A binder for this site on ATP synthase subunit delta from Hyphomicrobiales faces a chemically mixed surface. The site is largely helical, with aliphatic and aromatic side chains interspersed among charges of both signs, so a partner has to cover nonpolar groups while leaving polar ones paired or solvated. Everything said here about structure and binding comes from computational prediction, and none of it is measured.

The target sequence is: MAQSSSPVSGVAERYAQSLFELARDDGSIDATESELLQYQQLIDENADFRRLVESPAFTSDDQLRAISAVVAETRPSGLVGNFLKVVAANRRLFALPSIVRGFRVMAAEHRGEVDAEVVSAHPLSDDQRRELRDALGRYTSKTVTMRESVDPAILGGLVVRIGSRQIDTSLRTKLSSLKLALKEVG

The starting design, a 68-residue minibinder with three helices, is: DDEDEESIPSIRRQIRQATKEGGDLTDEEIREFFERLKERAERNGSSPALILFRFVKEIFERRLRRRQ

In silico complex, binder last:
């Protein structure tokens, strides 16, 4: 059957957001993130744990008791231990990798950090680089780390990806838009 | 249709309520779980029961070594 009960990103986001809010309230965002990464590493490195997390073959009760044994052995914070038990009890343990990724995005955003990917047709001068970083910092009100690349195919202008936004002022895109508009006027 | 039980406020409440249900499993509770899994694996021979038995056995043995 092609239909899957596979994780929906919305479900993973709700669990990640719930944990994030509690960690923020407790002042433990960074510690919580560190603990989640340790469990992700365990998934990556231990086939039995990976099977426990990913396989639909286990009952919720067995998953809950097994994860509780893992918590007793690994001794995470009470917040993370309780979280893992709730995820298992609700039969969402398979979503744990997605939950970890979502939490990390939320934690990075909370720290006021954002990456900007900047594509230009020609290398930016030092002055242009400084001006762009300053403008992006003002625009986002966050600390911006720029990753620059040169792609002559854009012909001119800039393409900037920052957070979930894209600002495309490239000549390539302007020409494509003009070509489309002329084709439809026919 | 399960969204109320898995809303953010509900998930947060569940996490806080889990704290009230007590601490970590004791060594005895883990032993009891291990013995139940052993019996099920012997009775059924199913792959899930065998995987859990092996995994929980490893955890229990690690806890015993930790107490040296």
């Amino acid at each position: 059957m092609a239909q899957s009960s596979s994780p929906v990103s919305g479900v993973a986001e709700r669990y990640a957001q719930s944990l994030f809010e509690l960690a923020r309230d407790d002042g433990s965002i960074d510690a919580t993130e560190s603990e989640l990464l340790q469990y992700q590493q365990l998934i990556d490195e231990n086939a039995d744990f990976r099977r426990l997390v990913e396989s639909p073959a286990f009952t919720s009760d067995d998953q809950l008791r097994a994860i509780s044994a893992v918590v007793a052995e690994t001794r995470p914070s009470g917040l993370v231990g309780n979280f893992l038990k709730v995820v298992a009890a609700n039969r969402r343990l398979f979503a744990l990798p997605s939950i970890v990724r979502g939490f990390r995005v939320m934690a990075a955003e909370h720290r006021g950090e954002v990456d900007a990917e900047v594509v230009s047709a020609h290398p930016l001068s030092d002055d242009q680089r400084r001006e762009l970083r300053d403008a992006l910092g003002r625009y986002t009100s966050k600390t911006v780390t720029m990753r620059e690349s040169v792609d002559p195919a854009i012909l001119g202008g800039l393409v900037v990806r920052i957070g979930s936004r894209q600002i495309d002022t490239s000549l390539r895109t302007k020409l494509s838009s003009l070509k489309l508009a002329l084709k439809e006027v026919g | 249709d399960d969204e109320d039980e898995e809303s953010i406020p509900s998930i947060r409440r569940q996490i806080r309520q889990a704290t009230k249900e007590g601490g970590d499993l004791t060594d005895e509770e883990i032993r009891e779980f291990f013995e139940r899994l052993k019996e099920r694996a012997e009775r059924n021979g199913s792959s899930p029961a065998l995987i859990l038995f092996r995994f929980v056995k490893e955890i229990f043995e690690r806890r015993l070594r930790r107490r040296q």

Each candidate carries one or two swaps made on the current lead, meaning the best design so far, and is compared with it.

## Candidate 1: E6N and I59Q

The variant with E6N and I59Q has lower predicted affinity than the starting design. Binder Asn6 keeps the hydrogen bond that Glu6 makes to target Tyr15, but loses the salt bridge to Arg92 and the backbone hydrogen bond to Arg14. In helix 3, Ile59 rests on target Ala69 and Val70, whereas the polar Gln59 only grazes Glu73. Either swap could be responsible, and neither is kept.

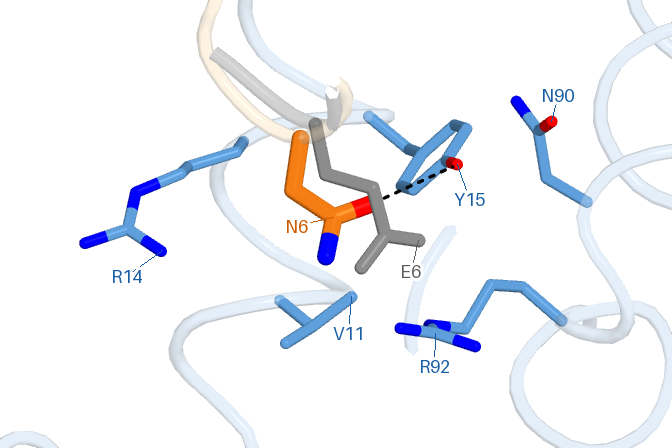
The E6N swap, with the old side chain in gray, the new one in orange, and target residues including Arg14, Tyr15 and Arg92 in blue. In every panel, a dashed line is a polar contact in that particular model; the description keeps to bonds found in a majority of the models.

## Candidate 2: I8V

Against the current lead, I8V is predicted to leave binding about the same. In helix 1, valine preserves isoleucine's packing against target Arg14, Gln17 and Ser18 and the backbone hydrogen bond to Ser18. The extra carbon appears dispensable, and the lead stands.

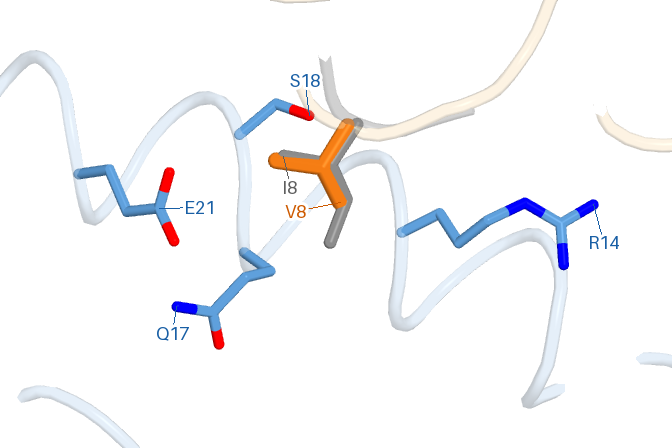
The I8V swap beside target Arg14, Gln17 and Ser18.

## Candidate 3: I11F and R63I

The variant with I11F and R63I loses predicted affinity. The bulkier binder Phe11 still meets target Arg14 and Tyr15 but no longer Ser18, and binder Glu6 parts from Tyr15. In helix 3, Ile63 lies against target Glu73 but cannot reproduce arginine's hydrogen bond to the Ala72 backbone. The effects cannot be separated, and both swaps are dropped.

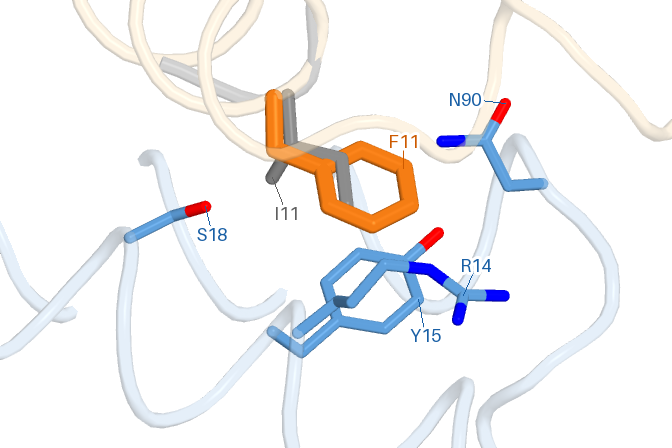
The I11F swap beside target Arg14, Tyr15 and Ser18.

## Candidate 4: R12K and T19K

The binding prediction for R12K with T19K is essentially no change. Binder Lys12 retains the positive charge and the salt bridge to target Glu21. Further along helix 1, Lys19 only brushes target Asn82, to which threonine forms a hydrogen bond. That bond seems expendable in this pairing, and the lead is unchanged.

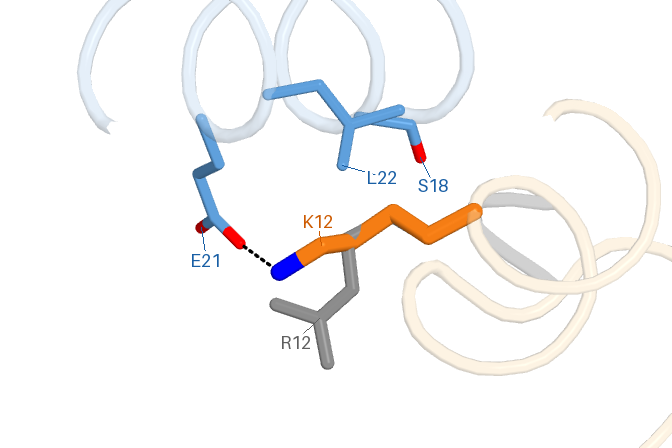
The R12K swap with target Ser18, Glu21 and Leu22.

## Candidate 5: E6L

When the binder is modified by E6L, its computed affinity holds steady. This loop residue gives up target Tyr15 and Arg92, keeps its backbone hydrogen bond to Arg14, and settles against Asn90. A negative charge therefore appears optional here, although the swap is not retained.

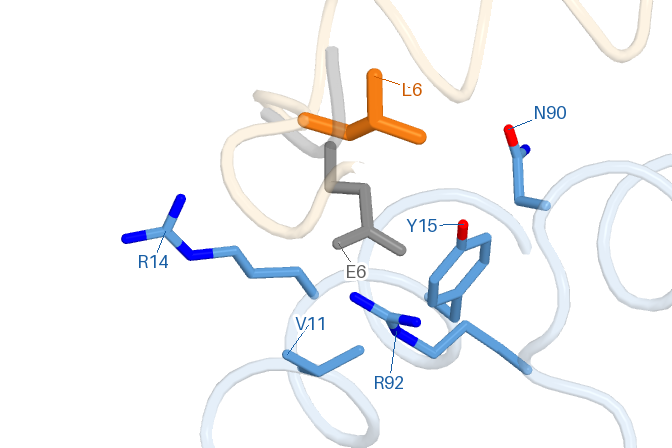
The E6L swap among target Arg14, Tyr15, Asn90 and Arg92.

## Candidate 6: A18S and L52M

Modelled binding with A18S and L52M resembles that of the current lead. Binder Ser18 sits against target Asn82 as alanine does. The flexible binder Met52 keeps leucine's contacts with target Phe58 and Asp62 and also reaches target Leu52 and Ala66. The wider contact brings no evident benefit, and the pair is set aside.

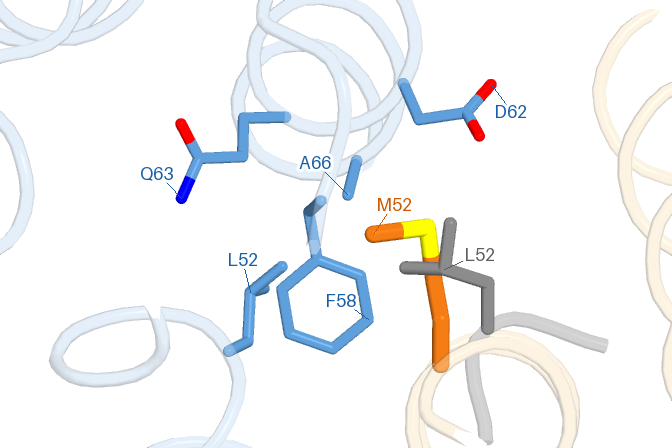
The binder's L52M swap with target Leu52, Phe58, Asp62 and Ala66.

## Candidate 7: R12K and F55L

The variant with R12K and F55L has higher predicted affinity than the current lead. In helix 3, Leu55 stays against target Phe49 and Leu52 while shedding phenylalanine's contacts with Asp48 and Val70. Binder Lys12 still pairs with target Glu21, and binder Arg63 gains a salt bridge to target Glu73. The smaller leucine may let helix 3 seat more comfortably, although neither swap is tested alone. Both are carried forward.

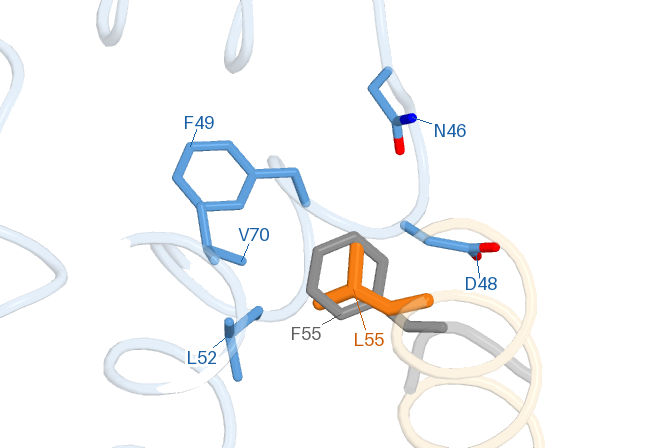
The F55L swap with target Asp48, Phe49, Leu52 and Val70.

## Candidate 8: L25M

Against the current lead, L25M is predicted to make a better binder. In the loop after helix 1, methionine lies on target Ser68 and Ala69 just as leucine does, so the contacts do not explain the gain. An unbranched chain may simply fit these small residues more closely. The swap joins the lead.

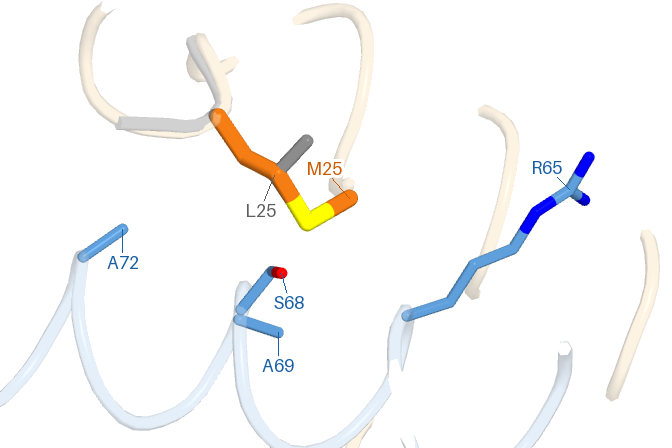
The L25M swap beside target Arg65, Ser68, Ala69 and Ala72.

## Candidate 9: R63K

The R63K variant suffers a large loss of predicted affinity. Binder Arg63 both donates a hydrogen bond to the backbone of target Ala72 and pairs with Glu73, whereas lysine scarcely reaches Glu73. Since the charge is conserved, the loss probably reflects arginine's greater reach and its guanidinium group, which can engage several acceptors at once. Arginine stays.

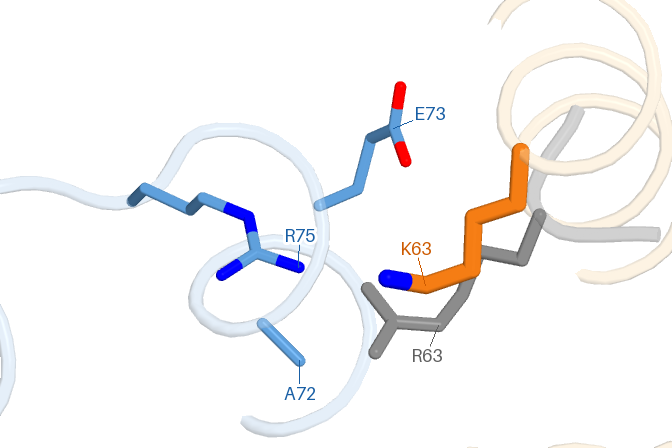
The R63K swap near target Ala72, Glu73 and Arg75.

## Candidate 10: E6D

The prediction for E6D is no appreciable change in binding. Although shorter, binder Asp6 maintains the hydrogen bonds to target Arg14 and Tyr15 and the salt bridge to Arg92, perhaps because the loop can adjust. The lead keeps glutamate.

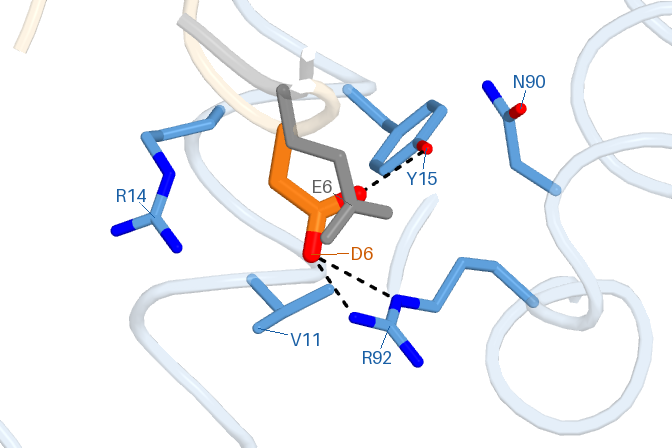
The E6D swap with target Arg14, Tyr15 and Arg92.

## Candidate 11: I51T and L52E

With I51T and L52E, the binder's expected affinity falls steeply. In the lead, binder Ile51 lies against target Asp48, Arg51 and Phe58, and binder Leu52 against Phe58 and Asp62. The variant cannot be placed reliably on the target, so its contacts are unknown. Polar replacements plausibly cover Phe58 poorly, and glutamate could repel Asp62. Both swaps are discarded.

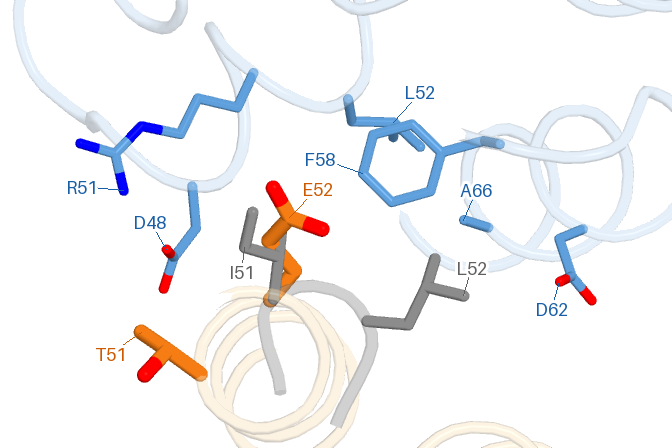
The I51T and L52E swaps, superimposed on the earlier design's pose, near target Asp48, Arg51, Phe58 and Asp62.

## Candidate 12: G22Y and I51V

Predicted binding with G22Y and I51V surpasses that of the current lead. At the end of helix 1, Gly22 has no lasting contact with the target, whereas tyrosine lies against target Leu64, Lys85 and Ala89. Binder Val51 preserves isoleucine's contacts with target Asp48, Arg51 and Phe58. The surface newly covered by the ring is a plausible explanation, but neither swap is isolated. Both enter the lead.

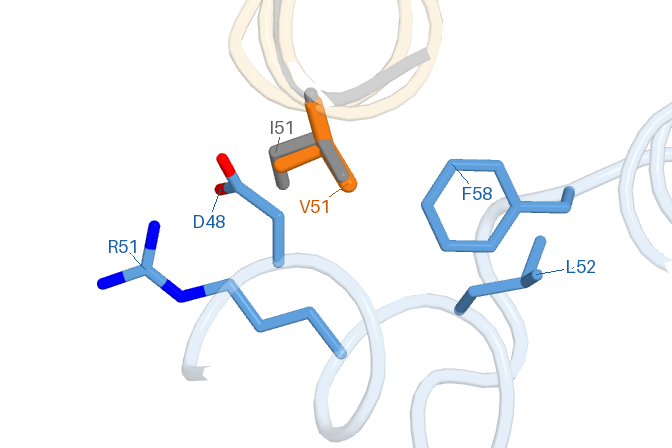
The I51V swap beside target Asp48, Arg51 and Phe58.

## Candidate 13: E6D

Made on the new lead, the E6D variant has similar predicted affinity. Aspartate again holds target Tyr15 and Arg92 and here adds a backbone hydrogen bond to Arg14, while binder Lys12 loses its packing against target Glu21. The two acids appear interchangeable, and glutamate remains.

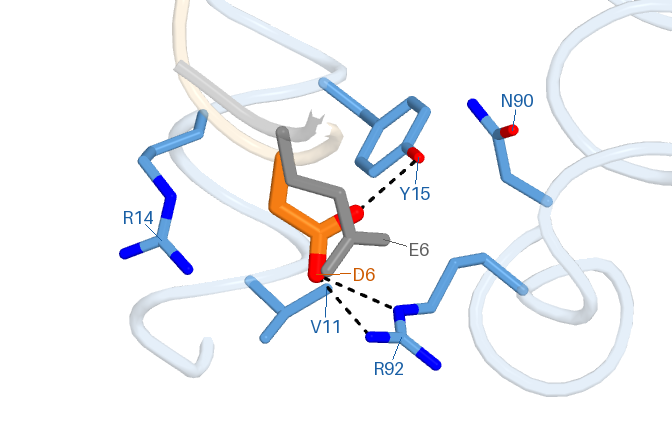
The E6D swap among target Val11, Arg14, Tyr15, Asn90 and Arg92.

## Candidate 14: I8E

Against the current lead, I8E is predicted to leave affinity much as it is. Binder Glu8 still lies along target Arg14 and Gln17, and exchanges packing against Ser18 for a backbone hydrogen bond. Its charge approaches that of target Glu21, possibly with enough solvent exposure to soften the repulsion. The swap is not adopted.

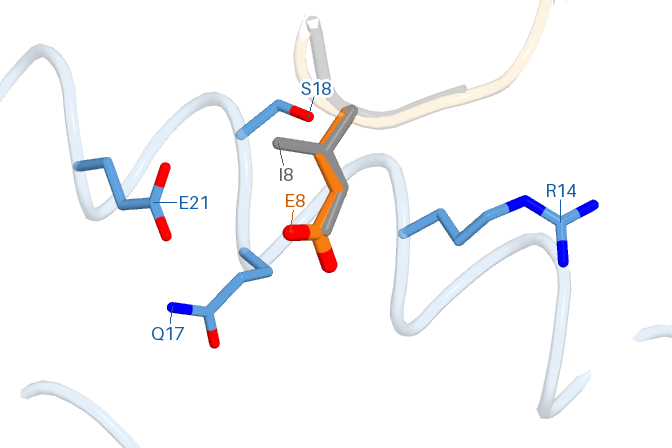
The I8E swap near target Arg14, Gln17, Ser18 and Glu21.

## Candidate 15: Q14R

The Q14R variant keeps roughly the same computed affinity. In helix 1, arginine reproduces glutamine's packing against target Val86 and its hydrogen bond to Asn90. Both residues offer an aliphatic stem with a polar tip, which seems sufficient, and the lead retains glutamine.

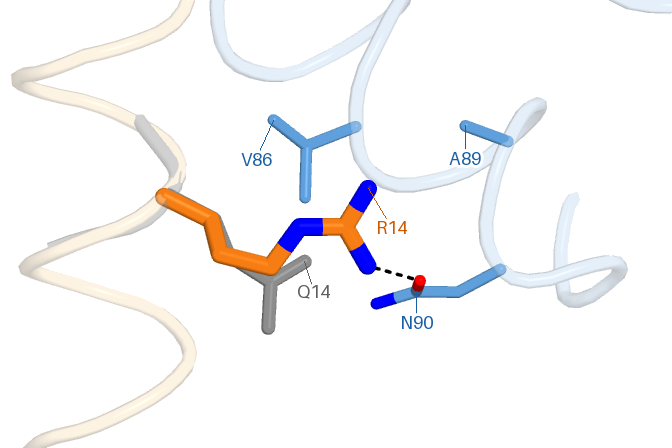
The Q14R swap beside target Val86, Ala89 and Asn90.

## Candidate 16: E29W and L55E

The binding prediction for E29W with L55E is a large loss. In helix 2, residue 29 only skims target Arg65 before and after the swap. Binder Glu55 abandons leucine's contacts with target Phe49 and Leu52, pairing with Arg51 but approaching the negative Asp48. The binder shifts, and its Gly23 and Asp24 lose their polar links to target Lys85. Placing a charge at a hydrophobic patch is the likelier cause, though the swaps are not separated. Neither is kept.

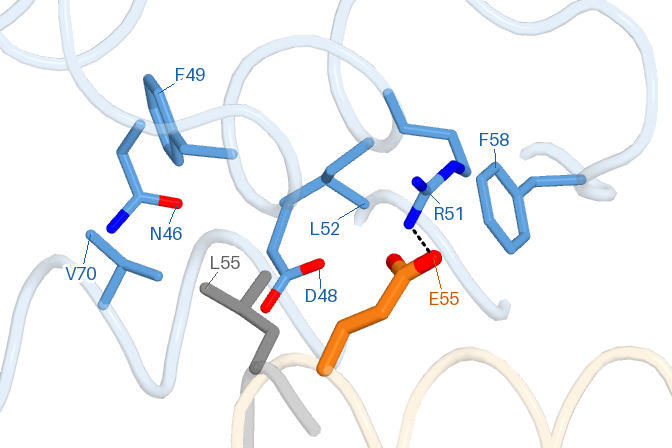
The L55E swap with target Asp48, Phe49, Arg51 and Leu52.

## The final design and the preferences of the site

The best design overall is candidate 12, which carries R12K, G22Y, L25M, I51V and F55L and is predicted to bind far better than the starting design.

Its sequence is: DDEDEESIPSIKRQIRQATKEYGDMTDEEIREFFERLKERAERNGSSPALVLFRLVKEIFERRLRRRQ

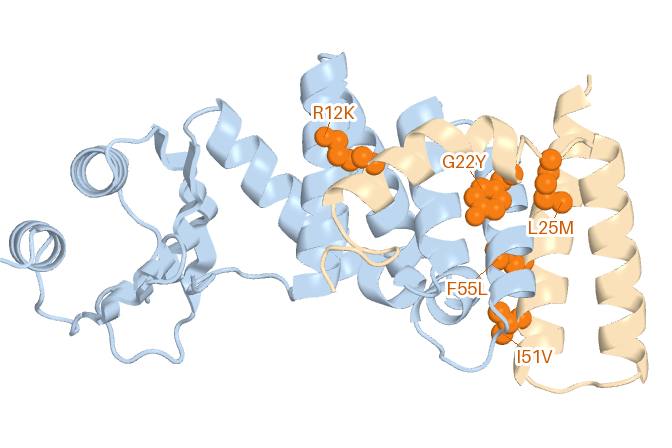
The whole final complex, with the target in pale blue, the binder in pale orange, and side chains that differ from the start as orange spheres.

The predictions favor a nonpolar face on binder helix 3, with Val51, Leu52 and Leu55 covering target Phe49, Leu52 and Phe58, and binder Ile59 resting on target Ala69 and Val70. The clearest single preference is for arginine at binder position 63, where it engages target Glu73 and the Ala72 backbone. Methionine is favored at position 25, over target Ser68 and Ala69. Tyrosine at position 22, tested only alongside I51V, extends the interface across target Leu64, Lys85 and Ala89.

Binder Ile11 and Ile15 supply nonpolar contacts from helix 1, and either arginine or lysine at position 12 pairs with target Glu21. Binder positions 6, 8 and 14 accept each single swap tried without predicted gain. The predictions argue against lysine at position 63 and, on the evidence of paired swaps, against polar or acidic residues on the nonpolar face of helix 3, especially glutamate near target Asp48 or Asp62.